# Designing a nanobody against UPF0434 protein DPQ33_05315

The target is UPF0434 protein DPQ33_05315 from Oceanidesulfovibrio indonesiensis, or possibly one domain of it. Its site combines a helix bearing nonpolar side chains with a loop that runs from acidic residues into a hydrophobic stretch.

Target sequence: MAIDKELLDILVSPKTKAPVTLTEDGEGLYCEQEKMVYPIRDDIPIMLVEEAIPFDEWQRGKRQAIKPGKV

The starting binder is a 126-residue nanobody: EVQLVESGGGLVQAGDSLRLSCTASGRLLKNYVMAWFRQAPGKEREFVSVIRMRSGSADYADSVRGRFSISADSAKNTVYLQMNSLKPEDTAVYYCAVGADIRGVALTGTHLYYHWGQGTQVTVSS

The predicted pose of the binder on its target:
Amino acid sequence: MAIDKELLDILVSPKTKAPVTLTEDGEGLYCEQEKMVYPIRDDIPIMLVEEAIPFDEWQRGKRQAIKPGKV
Amino acid sequence: EVQLVESGGGLVQAGDSLRLSCTASGRLLKNYVMAWFRQAPGKEREFVSVIRMRSGSADYADSVRGRFSISADSAKNTVYLQMNSLKPEDTAVYYCAVGADIRGVALTGTHLYYHWGQGTQVTVSS
């Protein structure tokens, strides 16, 4: 299911309030100012700093934030 | 398309209770929220309460917190608003709305909701 385009236009980074744009695959919201992607999981935008993924890692296929010490 | 049917409005006296219900029908998103807004004459539509239909997590406007309670029957796509200790200031048309579930954003703006009911009148006399 697609997220409404009007909704996407109002979403901003929770950290900097900078604008975000939809990634090419439609699975994230990219903040160019931060170089971070906020994931969309199960059709839910996750606008939380701790879930953001660096854009270079996103482009390499990462879809989960890296957590130290995870088993 | 999605259709919303509200019921339960009426005329009551200050201090009374009312229970509103709203049933959504049609094709809904997997993760959605249902909310109540209200509009008094000459005023803008204002947020009352919201519930995340999958998790049951709820929030309220400060003006109704402790008096109103929102609940959901997700199997029936139905939301309820229990309104206790009603005041004349609660007089309004109450609208049910459906929106997308979003984490990290307050769900209080009307622009976040894409389907609306016709409204049900609640009148509280002093």

Every structure and binding outcome here is computed, not measured. Numbering runs sequentially along each chain rather than by an antibody scheme. All edits are to the binder, in its binding loops CDR1, CDR2 and CDR3. Each variant is made from the best design so far, and only improvements carry forward.

## The target loop from D42 to L48

In CDR3, I102 rests on target L7 and P45, while R103 touches target I46 and forms backbone hydrogen bonds with P45 and M47. Do I102M and R103Y strengthen, weaken or preserve binding?

They weaken it, by this prediction. The variant has no reliable placement on the target. Methionine may fit less well than branched isoleucine, or tyrosine may disturb the backbone pairing.

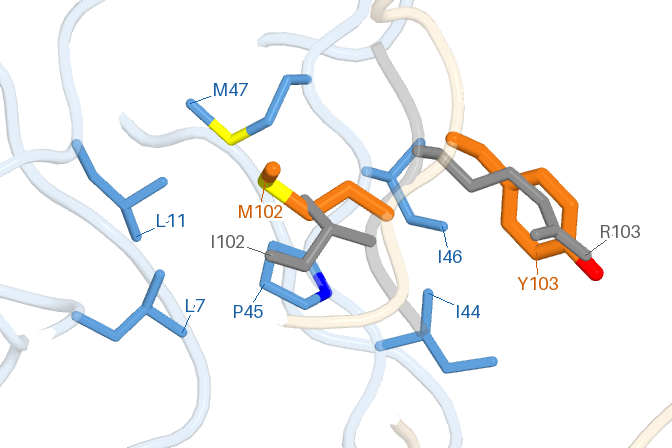
I102M and R103Y near target L7, P45, I46 and M47, with old side chains gray, new ones orange and target residues blue. The close-ups each come from a single predicted structure, whose polar contacts are dashed; some don't hold up in repeat predictions, and the text doesn't count them.

Binder N31 hydrogen-bonds to target D42 and lies against I44, while binder G104 grazes target M47 and L48. Are N31R and G104W likely to harm binding?

Yes, the predicted harm is large. The new contacts are uncertain, but both edits add bulk that could crowd the target loop.

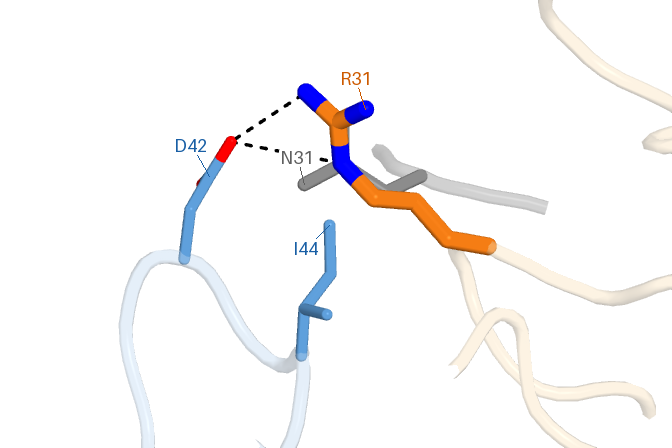
N31R beside target D42 and I44.

Binder K30 forms a salt bridge with target D42, and binder D101 sits against target I44. Judge the K30R and D101S variant: does binding drop?

Yes, predicted binding drops. No dependable pose emerges, though the small serine may cover target I44 less well.

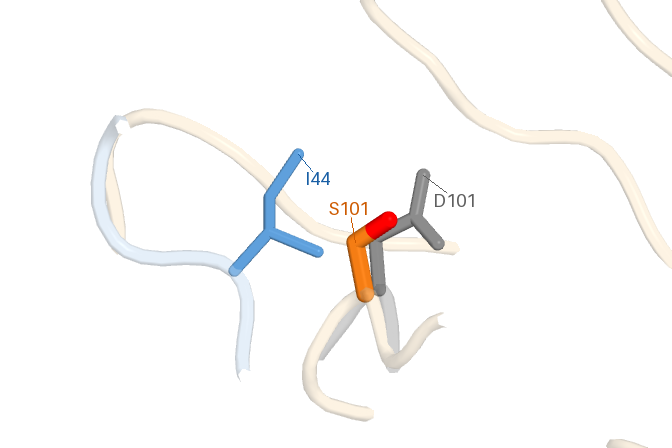
D101S beside target I44.

Binder V105 leans on target M47, which neighboring G104 only brushes. How would G104F and V105E change engagement with the target?

They greatly weaken modelled engagement, leaving no clear pose. Plausibly the ring lacks room, or glutamate's charge sits poorly against a nonpolar methionine.

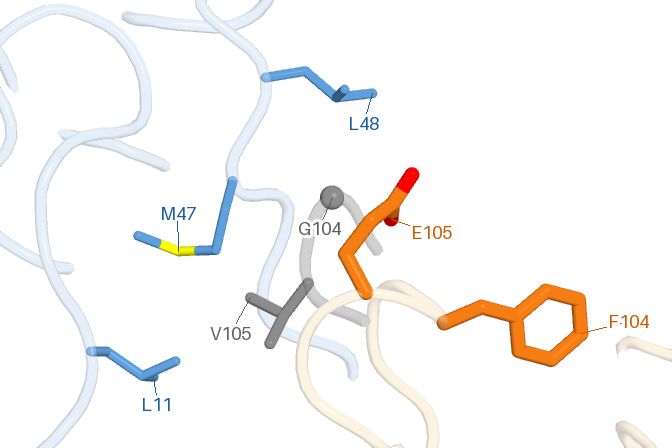
G104F and V105E near target L11, M47 and L48, with the variant laid onto the earlier pose.

I102V shortens the side chain on target L7 and P45, and V105R replaces the one on target M47. Would this variant outcompete the best design so far?

No, it is predicted to lose. Its placement is unresolved, but either edit could cost hydrophobic contact, one by removing a carbon and the other by adding charge.

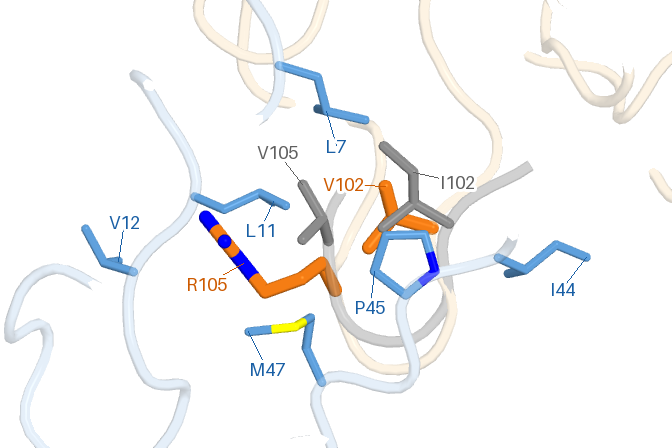
I102V and V105R near target L7, L11, P45 and M47.

## Helix residue I10 and the target loop

Binder L112 lies on target I10, and binder G104 skims target M47 and L48. Would swapping in G104S and L112F improve the design?

No, the prediction is a setback. Without a trustworthy pose the cause stays open, though glycine's small size or flexibility may matter.

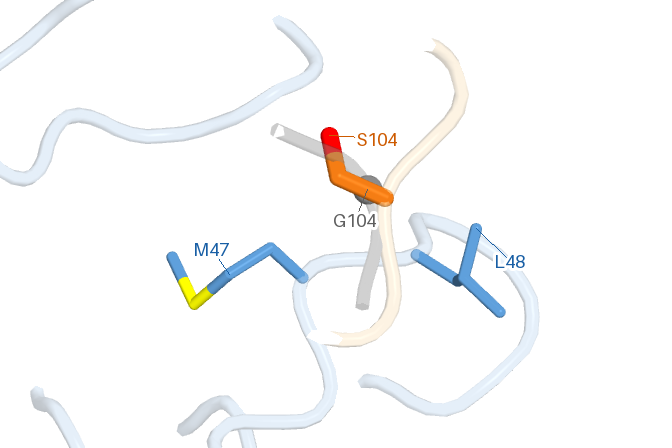
G104S beside target M47 and L48.

Binder H111 also contacts target I10, while binder K30 pairs with target D42. Do K30R and H111N strengthen, weaken or preserve binding?

They preserve it, by this prediction. R30 keeps the salt bridge, N111 hardly reaches target I10, and binder R27 gains contact with target M1. This tolerance of K30R points toward D101S as the earlier problem.

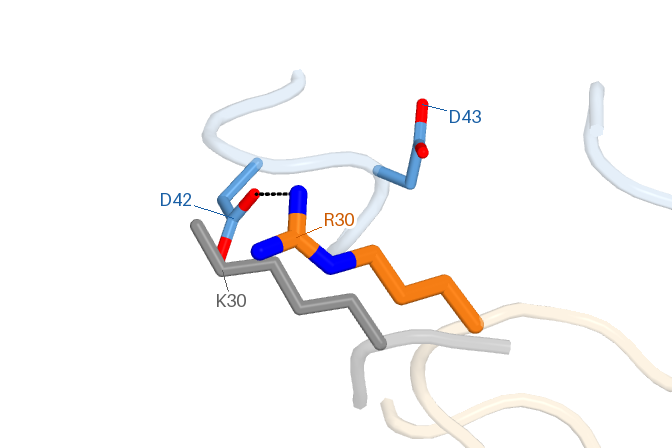
K30R beside target D42 and D43.

In CDR2, R54 makes another salt bridge to target D42, and in CDR3, I102 meets target L7 and P45. Are R54Y and I102T likely to be harmful?

Yes, binding is expected to suffer badly. The contacts cannot be assigned, but the variant loses a charge and puts a hydroxyl in a nonpolar setting, and either could be costly.

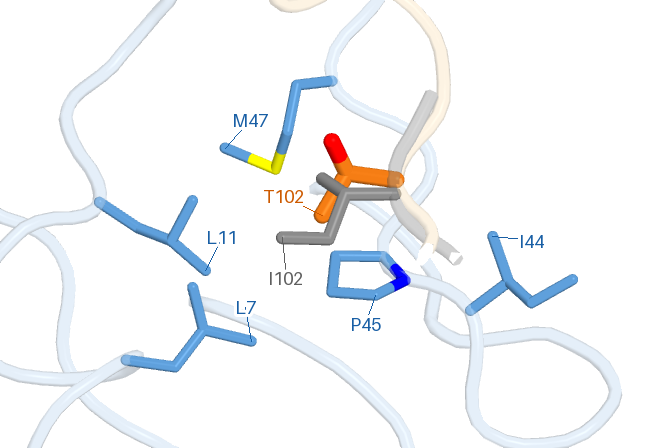
I102T among target L7, L11, P45 and M47.

K30E reverses the charge facing target D42, and D101Y enlarges the residue on target I44. Does binding drop?

Yes, computed binding drops, and no settled pose is found. Repulsion between acids and crowding by tyrosine are both plausible.

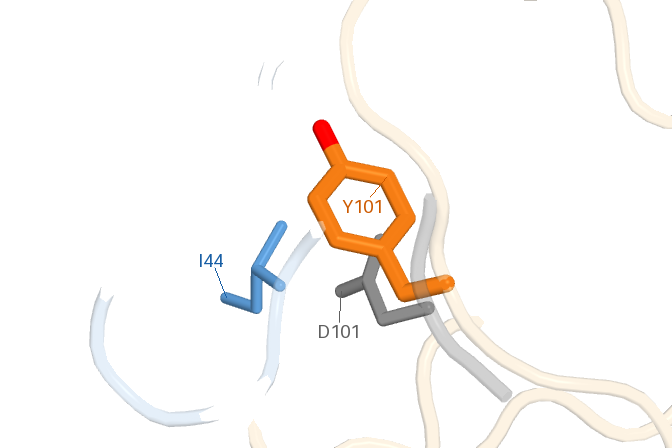
D101Y beside target I44.

Binder N31 and D101 both touch target I44, and N31 also hydrogen-bonds to target D42. How would N31I and D101T change engagement?

They weaken predicted engagement. The pose is uncertain, but isoleucine's side chain cannot make asparagine's hydrogen bonds, which may explain the loss.

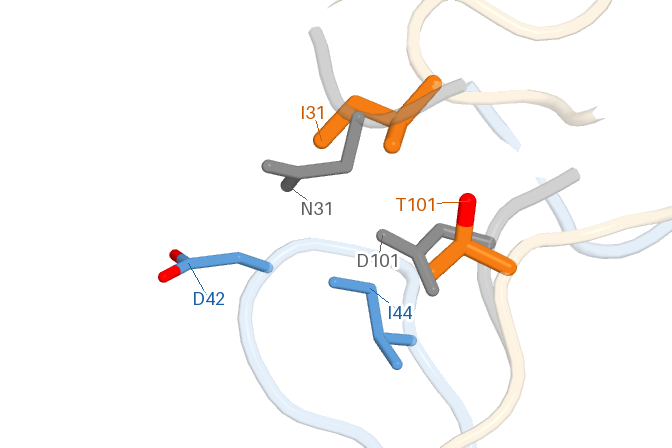
N31I and D101T beside target D42 and I44.

K30R and R103K exchange basic residues, the first at target D42 and the second along target P45 to M47. Would this variant outcompete the best design so far?

Plausibly not, as they are predicted to be evenly matched. K103 retains the backbone bonds and the contact with target I46, while R30 only grazes target D42 and D43. Lysine's long chain appears to stand in well for arginine's.

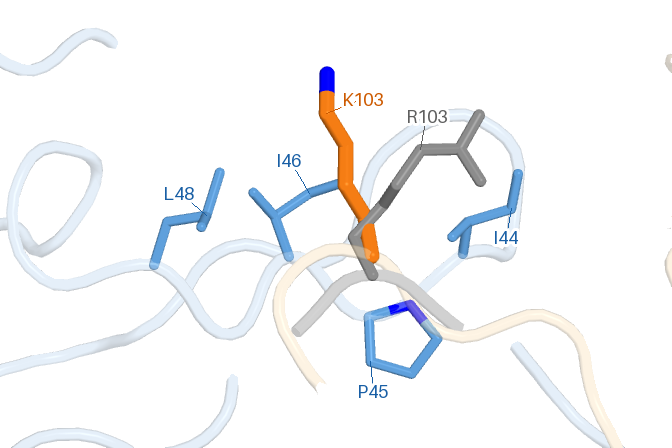
R103K beside target I44, P45, I46 and L48.

Binder D101 rests on target I44, and its neighbor I102 on target L7 and P45. Would switching to D101N and I102Y improve the design?

No, this is a computed setback, with no reliable pose. Asparagine is about the size of aspartate, so tyrosine's bulk is a reasonable suspect, though it is not tested alone.

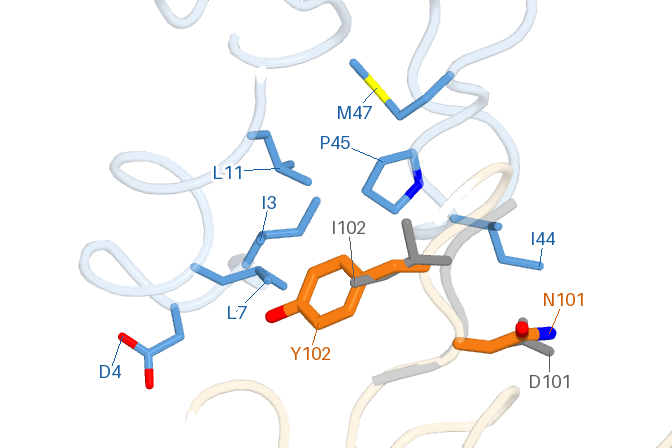
D101N and I102Y near target L7, L11, I44 and P45, with the variant laid onto the earlier pose.

## The target's N-terminal region and the adjoining loop

Binder L28 has no lasting target contact, whereas L112 touches target I10. Do L28M and L112M strengthen, weaken or preserve binding?

They preserve predicted binding. M28 likewise finds no steady partner, and M112 stays on target I10, suggesting that another flexible nonpolar chain serves there.

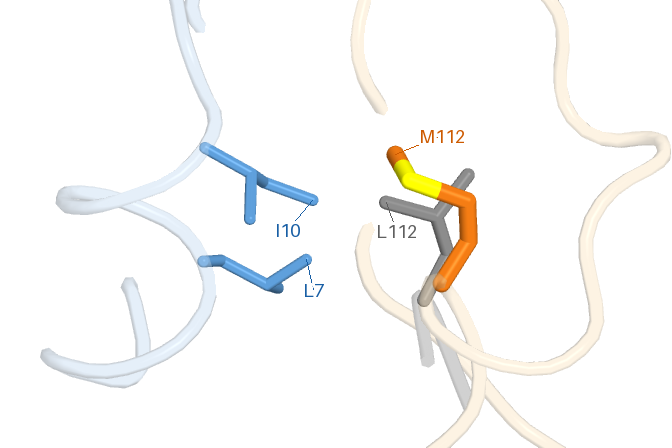
L112M beside target L7 and I10.

Binder L29 lies against target M1, and binder I102 against target L7 and P45. Are L29H and I102Y likely to harm binding?

Yes, severe harm is predicted, and the binder cannot be placed with confidence. Both variants carrying Y102 lose, which supports the idea that its ring fits poorly, although H29 may contribute.

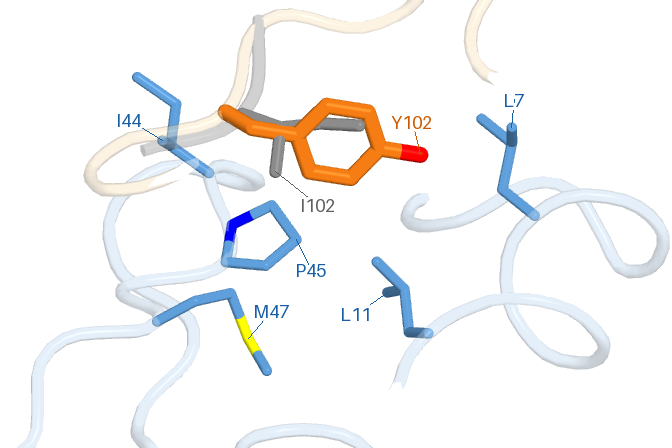
I102Y among target L7, L11, P45 and M47.

R54H replaces a salt-bridge partner of target D42, and H111L changes a residue on target I10. Judge this variant: does binding drop?

No, modelled binding holds steady. H54 makes no persistent contact, and L111 just brushes target L7 and I10. The R54 bridge seems dispensable here, which casts suspicion on I102T in the earlier pairing with R54Y.

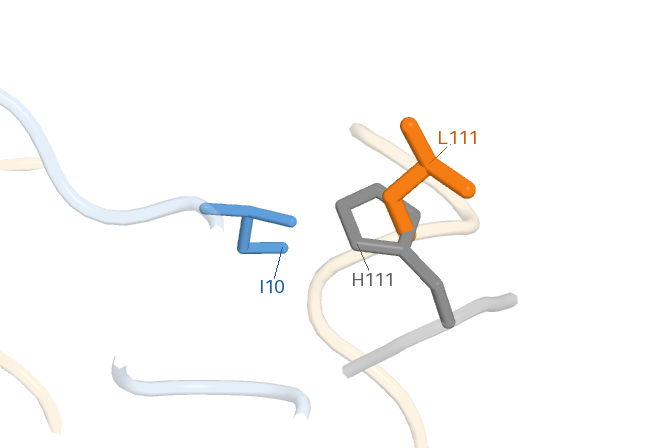
H111L beside target I10.

Binder L29 touches target M1, while binder Y114 has no consistent target contact. How would L29S and Y114W change engagement?

They strengthen predicted engagement, and this variant becomes the best design so far. S29 gives up target M1, while W114 settles against target E6, L7 and I10. The broad ring on the helix may supply the gain, but the two edits are not separated.

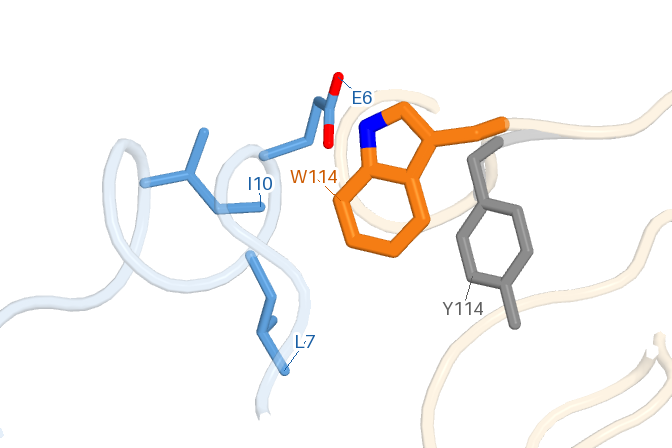
Y114W near target E6, L7 and I10, with the old binder laid onto the new pose.

In this design, N31 bonds to the backbone of target D42, R103 pairs with target P45 and M47, and both touch target I44. Would a variant with N31I and R103D outcompete it?

No, it is expected to lose by a wide margin, and its pose is unclear. Isoleucine forfeits a hydrogen bond, and short, acidic aspartate probably cannot cover target I44 and I46 as arginine does.

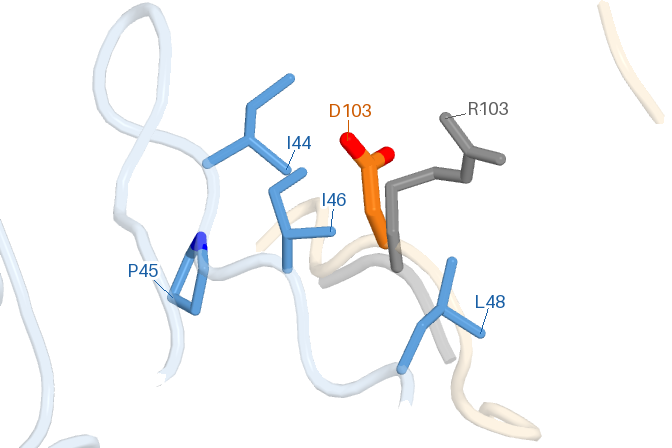
R103D near target I44, P45, I46 and L48, with the variant laid onto the earlier pose.

Binder D101 still contacts target I44, and binder W114 covers target E6, L7 and I10. Would swapping in D101T and W114Y improve the design?

Yes, the predicted improvement is large, and both edits carry forward. T101 stays on target I44, while Y114 hydrogen-bonds to target D4 and lies against D4, E6 and L7. Binder I102 gains contact with target M47, and binder L112 with target I10.

Threonine may suit a nonpolar neighbor better than aspartate does, and it removes a negative charge near an acidic target. Y114 has no steady contact in the starting design, so its new role presumably depends on S29, T101 or both. The earlier loss with D101T now looks more attributable to N31I.

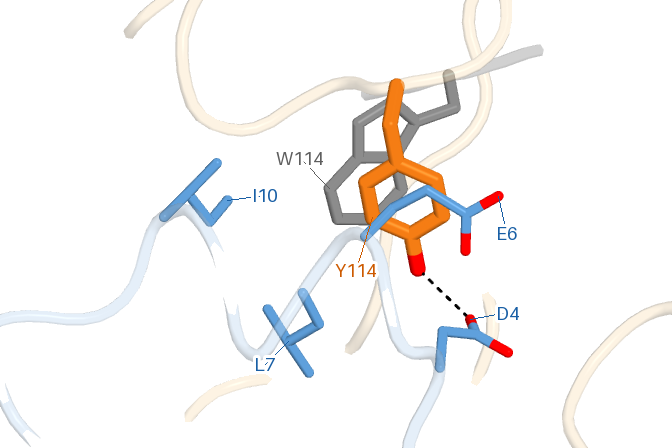
W114Y beside target D4, E6, L7 and I10.

Binder T101 sits on target I44, and binder I102 now meets target L7, L11 and M47. Do T101K and I102L strengthen, weaken or preserve binding?

They weaken it sharply, by this prediction. K101 still touches target I44, and L102 keeps target L7 and L11 but trades M47 for P45. Binder K30 loses its packing on target D42, binder R54 loses its salt bridge, and binder L112 leaves target I10. Such scattered losses suggest that the new side chains shift the whole binder.

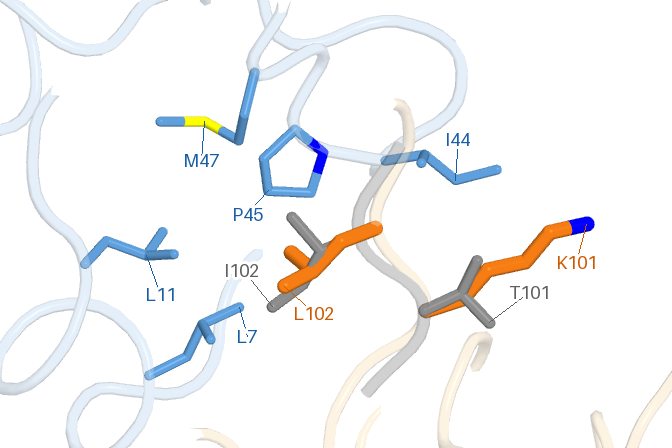
T101K and I102L among target L7, L11, I44, P45 and M47.

## The whole interface

The best design overall carries L29S and D101T, with position 114 back to tyrosine. It is predicted to bind far better than the start, and its modelled interface is moderately confident.

Final sequence: EVQLVESGGGLVQAGDSLRLSCTASGRLSKNYVMAWFRQAPGKEREFVSVIRMRSGSADYADSVRGRFSISADSAKNTVYLQMNSLKPEDTAVYYCAVGATIRGVALTGTHLYYHWGQGTQVTVSS

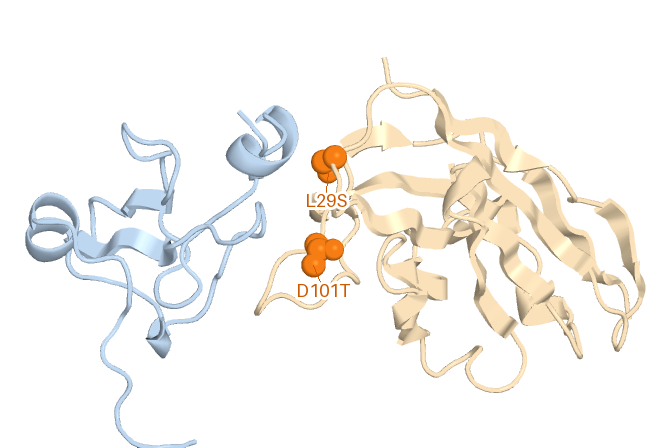
The final complex, with the target pale blue, the binder pale orange and the L29S and D101T side chains as orange spheres.

Because the edits come in pairs, preferences at single positions are inferences. The predictions favor an interface built around CDR3: compact, uncharged threonine at 101 on target I44, and isoleucine at 102 against target L7, L11 and M47. Position 103 suits a long basic residue, arginine or lysine, that covers target I46 while its backbone pairs with P45 and M47. Glycine at 104 and valine at 105 complete this stretch.

Around the helix, the predictions favor leucine or methionine at binder 112 and an aromatic ring at 114, with tyrosine reaching target D4 in the best design. At target D42 they favor a hydrogen-bonding asparagine at binder 31 and a basic residue at 30. Binder positions 28, 29, 54 and 111 tolerate some change.

The predictions argue against replacing binder I102 or N31, enlarging G104, charging position 105, putting long or bulky side chains at 101, and placing acids at 30 or 103.